Q: What chemical problem does this site pose? The target is Hcp, a type VI secretion system tube protein, and the binder is an 86-residue minibinder.

Target sequence: MSLPAYLFLYDENGVQIKGSCTALGREGAIEVMNTQHGITLPTDPHSGSMTGTRQHEPVIMSKEVDKSSPYLFDFVCSCKRLKTAIIRFYAINGAGVELEIYNITLDSVVISSVVFNHAYIPGSITPNMTEVVKLRYRGIAWNYLPGNIKKEDYWGKELEKKEEQAN
Starting binder sequence: GNSSEGRSPAPLRRMLESLIQIVRMWEAMARAGIGNSPAQREDRREFYEALQPMLERQEKLFTTKSEENRRLYEELKALVEAALAQ

Predicted structure:
Amino acid sequence: MSLPAYLFLYDENGVQIKGSCTALGREGAIEVMNTQHGITLPTDPHSGSMTGTRQHEPVIMSKEVDKSSPYLFDFVCSCKRLKTAIIRFYAINGAGVELEIYNITLDSVVISSVVFNHAYIPGSITPNMTEVVKLRYRGIAWNYLPGNIKKEDYWGKELEKKEEQAN
Amino acid sequence: GNSSEGRSPAPLRRMLESLIQIVRMWEAMARAGIGNSPAQREDRREFYEALQPMLERQEKLFTTKSEENRRLYEELKALVEAALAQ
């Protein structure tokens, strides 16, 4: 059985946009039920040669409706750019302790979509209200904690470097 | 300027409908005694307290180009006000 992922959002001033998580060490996170992310390198299907630079897909997540939801809708309405989003992933070790094993840090984040879903499930005592949230970003870092393996890519930095060189 | 001029009414209508459904569901559950622990009541209150100022700031966005959206906006605003008054 998998654990939820935990999303930590910070506005342009570095102030946390709080979700409803109360778990020790993860207070104010948004609990995330599903996370999808990808990077594509365009290639020629016949030769295998690269035909462009890597393309970052939006991070797509599902979450239950919680106290963060009005802020997310507002960020879409106001076209707001957030400073940081951190998605933390946990595993349970042999002693039953939950440990962070992986995280993704997104820089200069825009909430491009929030779509509400409701499912009636006979016998369920929960509201079954969920949202699919899409995040776009200008930079990303991946961190695998057990091996201290970190990589990053700031695809917006390439544009900034070109602008600096042109000046 | 009027930044809402480029926004289509349909996505905004769906957002309003979603928010109305959320508020109605939570209030119905609370009346039935479901999901009504002190922590859950506080969580709902924080949701409504965040939502109310957002609705005030975005009134023009939600109401300018669609009578249906205006009706939904007013309904949502009334629901949130009622929920906070309890």

A: The site is mostly greasy but edged with charge. Target F73, C77, F116, M129 and P127 call for nonpolar side chains, while K67 and D74 call for partners of opposite charge. The starting binder answers with two helices: helix 1 lies mainly over F73, F116 and M129, and helix 2 runs past K67, P70, D74 and C77. Every structure and every outcome here is a computer prediction, not a laboratory measurement.

Q: The starting design is the first parent sequence. Step one joins three swaps, R7E + D43S + L51A: one in the N-terminal loop, two in helix 2. What happens?

A: Together they are predicted to be strongly harmful, so the parent sequence stays. In the parent, R7 hydrogen-bonds to the backbone of target V76 and C77, D43 hydrogen-bonds to S20 and sits against K67, and L51 covers P70. The triple variant has no reliable predicted pose, so its new contacts are unknown. Reversing the charge at 7 and removing one near K67 may both hurt, but the swaps can't be separated.

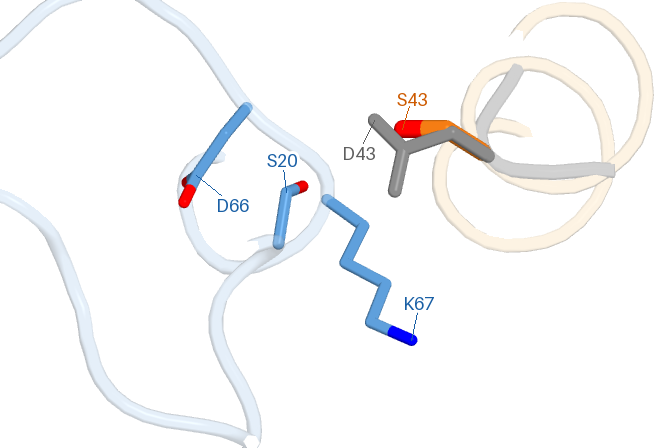
The D43S swap modelled on the earlier design's pose, with the old side chain in gray, the new one in orange and target residues S20, D66 and K67 in blue. Throughout, dashed lines are the polar contacts of just the one model drawn; a bond that most other predictions lack is treated as absent in the text.

Q: Next, R7L + L19Q + F47L. This changes the loop arginine again, plus one residue in each helix.

A: The combination is predicted to destabilize the complex severely, and it is not carried forward. Before the change, L19 rests on target F73, and F47 spans K67, S69 and P70. Again no dependable pose emerges. Losing the charge at 7, putting a polar amide near F73 and trading an aromatic ring for a smaller side chain are all plausible costs, with no way to apportion them.

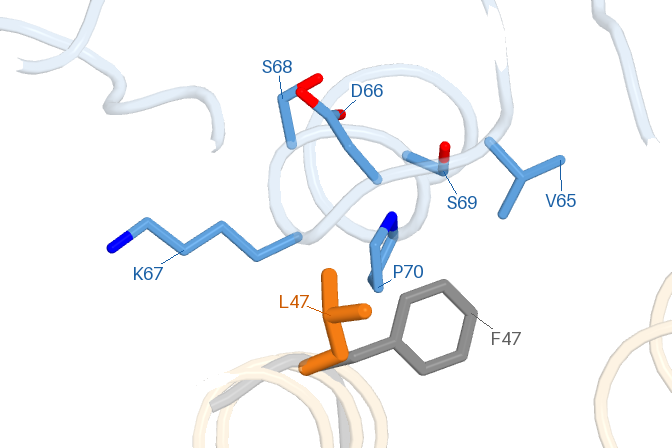
F47L modelled on the earlier design's pose, near target residues V65, D66, K67, S68, S69 and P70.

Q: I34V is a single swap in the loop between the helices. Does it matter?

A: It is predicted to be harmless, with no clear change either way, and the parent sequence keeps I34. The isoleucine only grazes target I125, while the valine makes a somewhat fuller contact with it. Both are branched and nonpolar, which probably explains why they are interchangeable here.

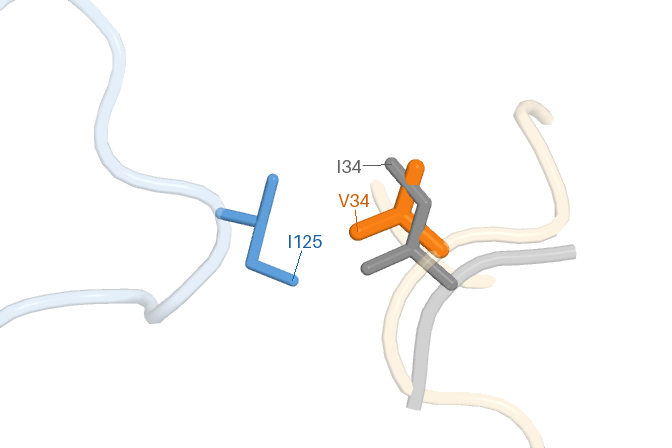
I34V beside target residue I125.

Q: Now L19G, in the middle of helix 1.

A: This one is predicted to be harmful, and the parent sequence is kept. L19 sits on target F73, but glycine has no side chain to put there. Two neighbouring contacts also vanish: R7 with C77, and M54 with F73. The likely reason is the lost greasy surface over F73, though glycine also tends to loosen helices.

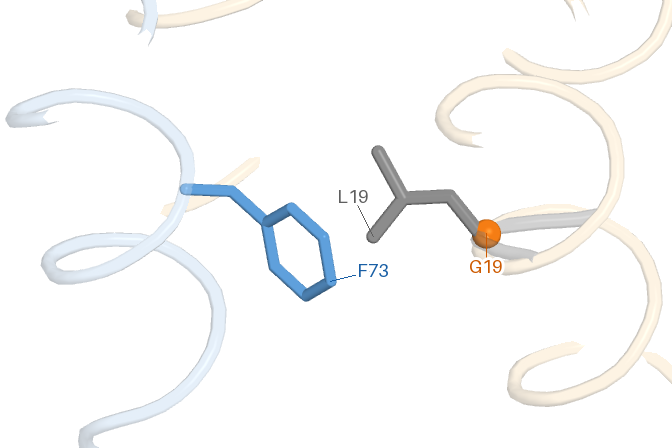
L19G beside target residue F73.

Q: Further along the same helix, what does M29Q do?

A: The swap is predicted to destabilize the complex, so M29 remains. The methionine lies against target P127, whereas the glutamine makes no lasting contact with the target. A polar amide is probably a poor replacement for a nonpolar side chain beside proline.

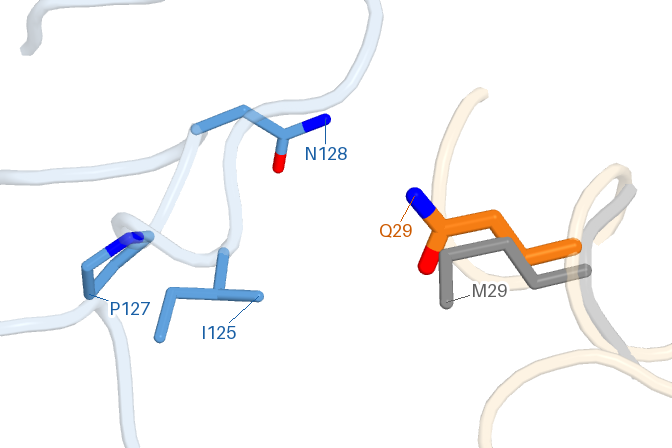
M29Q near target residues I125, P127 and N128.

Q: E46D shortens an acid on helix 2 but keeps its charge. What is the result?

A: Predicted binding is essentially unchanged, so the swap counts as harmless and is not adopted. Both acids form a salt bridge with target K67. F47 next door loses its contact with S69, apparently at little cost. Keeping the negative charge seems to matter more than its exact reach.

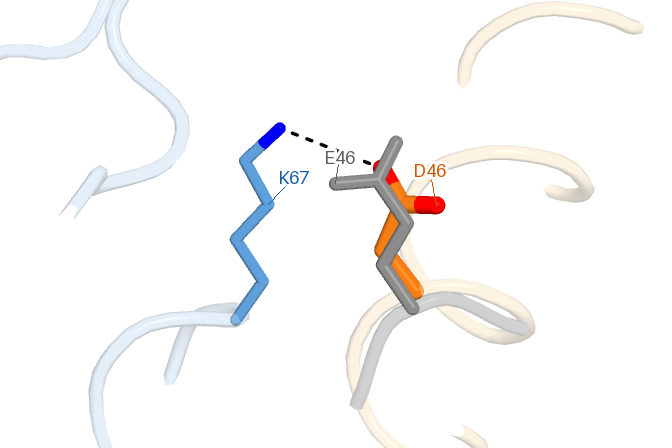
E46D beside target residue K67.

Q: Back on helix 1, M25I trades a flexible side chain for a branched one.

A: It is predicted to be helpful, and M25I enters the parent sequence. Methionine and isoleucine both touch target H118 and M129, so the direct contacts don't separate them. Nearby M29 gains a contact with T126. Isoleucine's more compact shape may suit the spot, but that is only an inference.

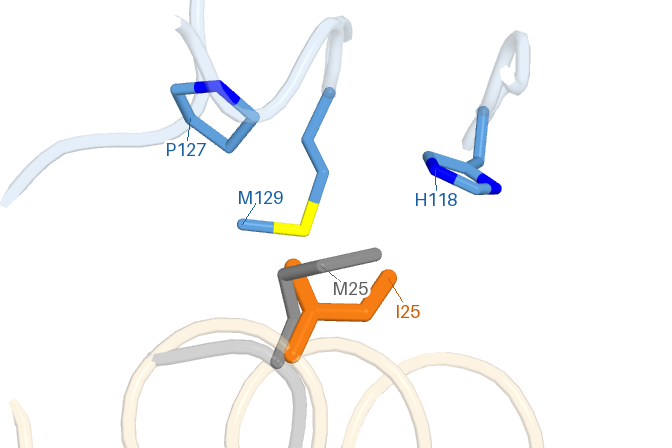
M25I near target residues H118, P127 and M129.

Q: From that new parent, take S18N + D43E + L51V: one swap in helix 1, two in helix 2.

A: Together, these are predicted to be strongly harmful, and the parent sequence is unchanged. S18 had touched target F116, D43 had bonded to S20 beside K67, and L51 had covered P70. The variant's pose can't be trusted. D43E keeps the charge but is longer, S18N is bulkier and L51V is smaller; any of these could contribute, and none can be singled out.

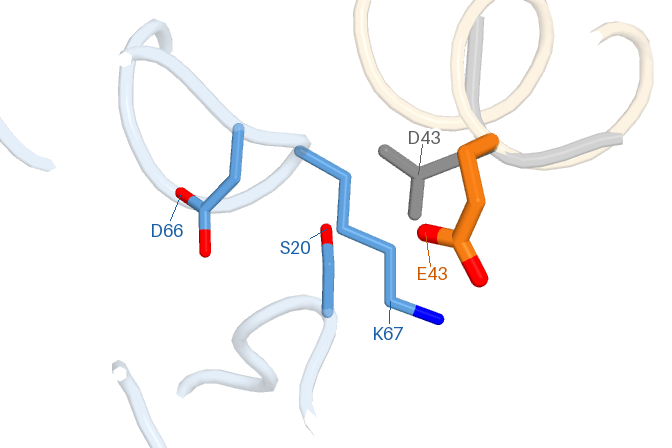
D43E modelled on the earlier design's pose, near target residues S20, D66 and K67.

Q: W26L replaces a large aromatic residue on helix 1. Does the loss of size show?

A: The smaller residue is predicted to stabilize the complex, so W26L joins M25I in the parent sequence. Tryptophan touches target V65 and M129, while leucine keeps only M129. M29 also loses T126, and F47 loses S69. Contacts alone would not foretell a gain; perhaps the bulky ring was crowded.

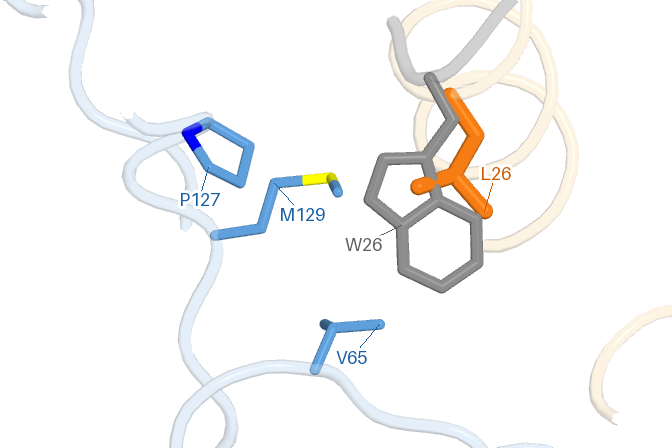
W26L near target residues V65, P127 and M129.

Q: The next step is S4V + I25L + Q58P, spread over the loop and both helices.

A: A severe loss is predicted, and the parent sequence stands. S4 had no steady contact with the target, I25 sat on H118 and M129, and Q58 hydrogen-bonded to D74 while touching C77. No trustworthy pose results. Proline is a natural suspect, since it disrupts helices and cannot supply glutamine's side-chain hydrogen bond, but the step doesn't isolate it.

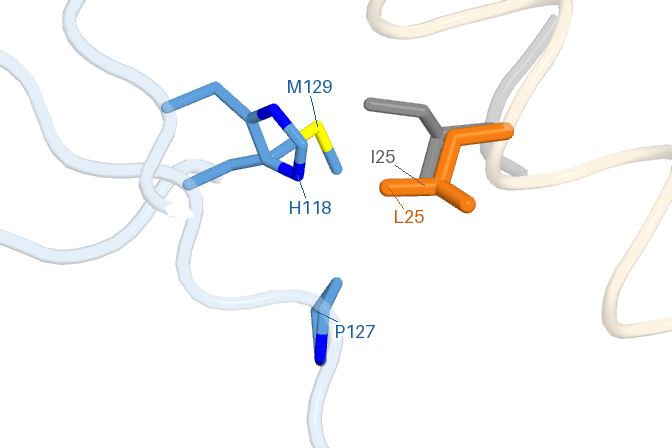
I25L modelled on the earlier design's pose, near target residues H118, P127 and M129.

Q: On helix 2, M54L exchanges one nonpolar residue for another. Is that neutral?

A: No, it is predicted to be harmful, and M54 stays. Methionine reaches both F73 and D74 on the target, while leucine keeps only D74. Leucine's shorter side chain probably gives up the cover over F73.

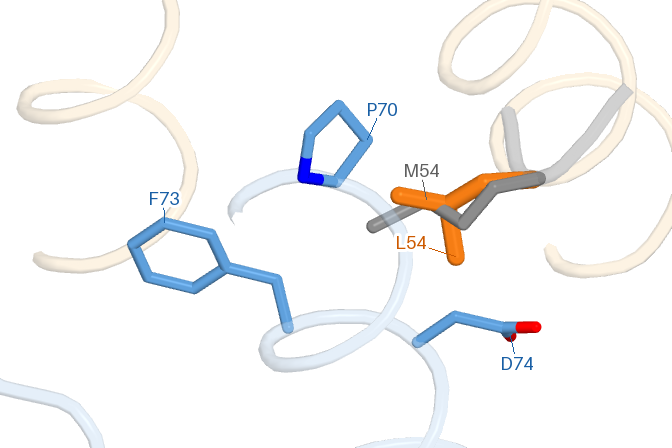
M54L near target residues P70, F73 and D74.

Q: F62R puts a positive charge near the end of the helix 2 interface.

A: That is predicted to destabilize the complex greatly, so the parent sequence keeps F62. The phenylalanine touches target C77; the arginine finds no stable partner. M54 also loses F73, and Q58 loses both D74 and C77. New contacts from S18 to F73, M29 to T126 and I34 to I125 don't make up for it. A charged side chain is likely a poor substitute for a greasy ring here.

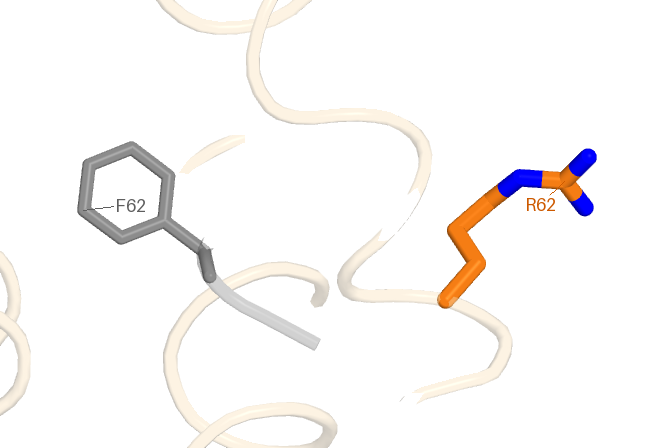
F62R with the old binder laid onto the new pose; no target residue is close enough to be drawn.

Q: Now S3L + I22M + Q58N: a loop residue, a central helix 1 residue and a polar one on helix 2.

A: The set is predicted to be helpful, and all three swaps enter the parent sequence. M22 keeps I22's contacts with target V65, F116 and M129 and adds F73, perhaps because methionine is longer and more flexible. N58 keeps the hydrogen bond to D74 but gives up C77. Position 3 has no steady contact before or after. M29 also regains T126. Which swap brings the benefit remains open.

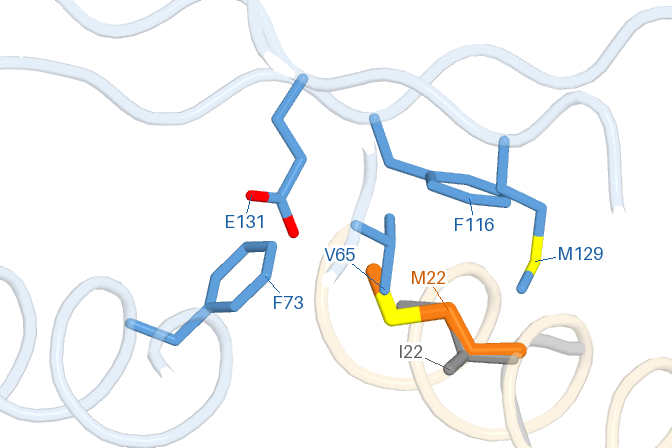
I22M near target residues V65, F73, F116, M129 and E131.

Q: S18L adds a nonpolar side chain facing a phenylalanine on the target.

A: Even so, it is predicted to be strongly harmful, and S18 is retained. Serine and leucine both touch F116, but with leucine, R7 loses C77 and M22 loses V65. The extra bulk may disturb its neighbours.

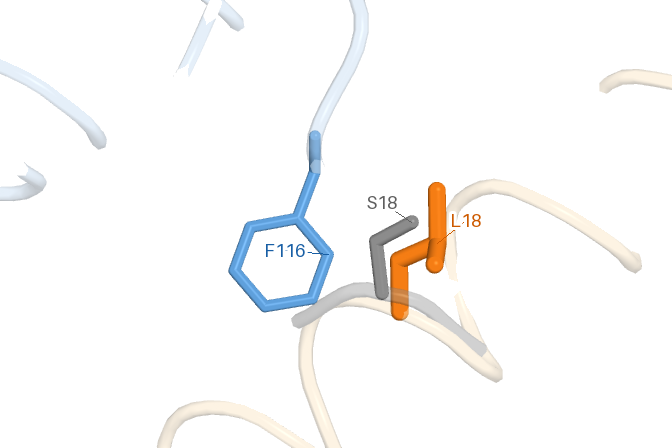
S18L beside target residue F116.

Q: What about L61S, late in helix 2?

A: A large destabilization is predicted, so L61 stays. Leucine covers target C77, but serine holds no steady contact. R7 also loses its hydrogen bonds to the backbone of V76 and C77, along with its contact with C77. A small polar side chain probably leaves this greasy spot uncovered.

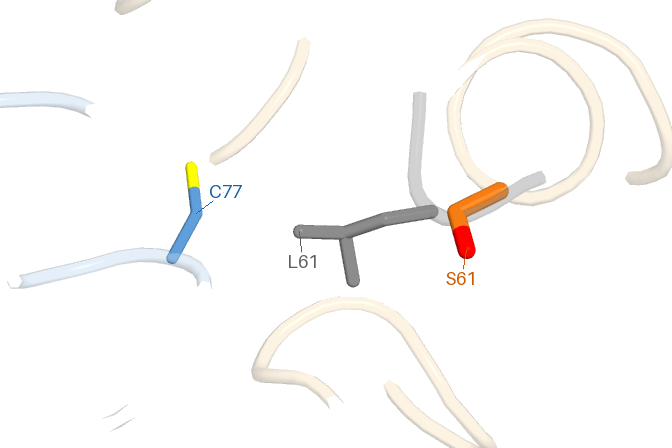
L61S beside target residue C77.

Q: And N2D, near the start of the N-terminal loop?

A: This swap is predicted to be harmless, with no real difference, and it is not adopted. Neither asparagine nor aspartate makes a steady contact with the target, which fits the flat result.

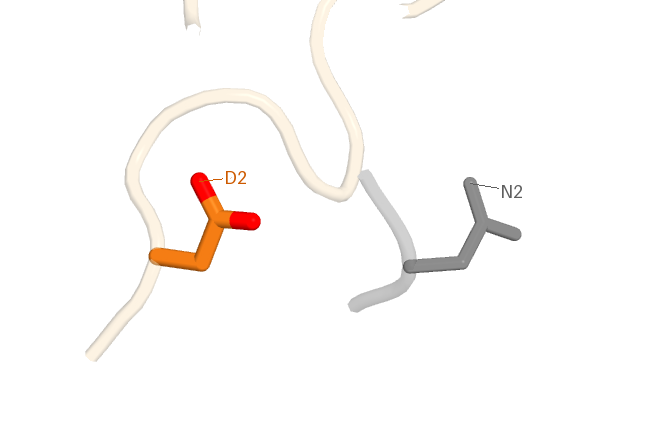
N2D with the old binder laid onto the new pose; no target residue is close enough to be drawn.

Q: Which design is the overall best?

A: It is the parent sequence holding S3L, I22M, M25I, W26L and Q58N, predicted to bind far better than the start.

Final binder sequence: GNLSEGRSPAPLRRMLESLIQMVRILEAMARAGIGNSPAQREDRREFYEALQPMLERNEKLFTTKSEENRRLYEELKALVEAALAQ

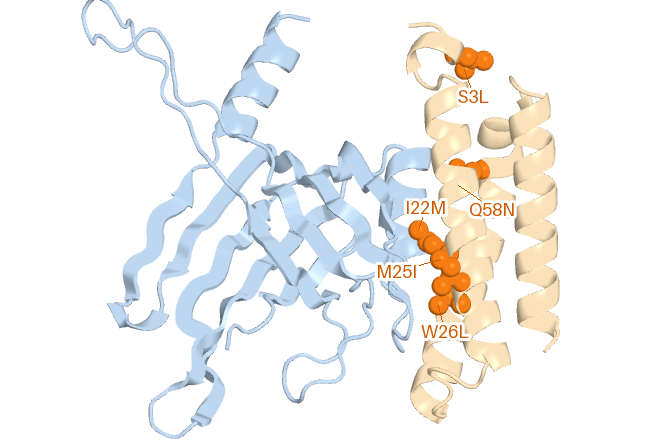
The whole final complex, with the target in pale blue, the binder in pale orange and the side chains that differ from the start as orange spheres.

Q: So what does this target want from a binder?

A: The predictions favor a nonpolar helix 1 face: L19 over F73, M29 by P127, and I25 and L26 at M129, where isoleucine beats methionine and leucine beats tryptophan. M22 looks suitable, though it arrived with other swaps. Position 18 favors small serine over leucine.

On helix 2, they favor M54 at F73 and D74, and L61 and F62 at C77. Avoid serine at 61 and arginine at 62. An acid at 46 suits K67, whether aspartate or glutamate. N58 can keep the D74 hydrogen bond, but its own effect is untested.

R7, D43, F47 and L51 make sensible contacts, yet their replacements were tried only in failed combinations, so keeping them is a cautious choice rather than a proven need. Position 34 accepts isoleucine or valine, and position 2 seems free to vary. Above all, matching greasy with greasy is not enough: size and shape matter too, as S18L and M54L suggest.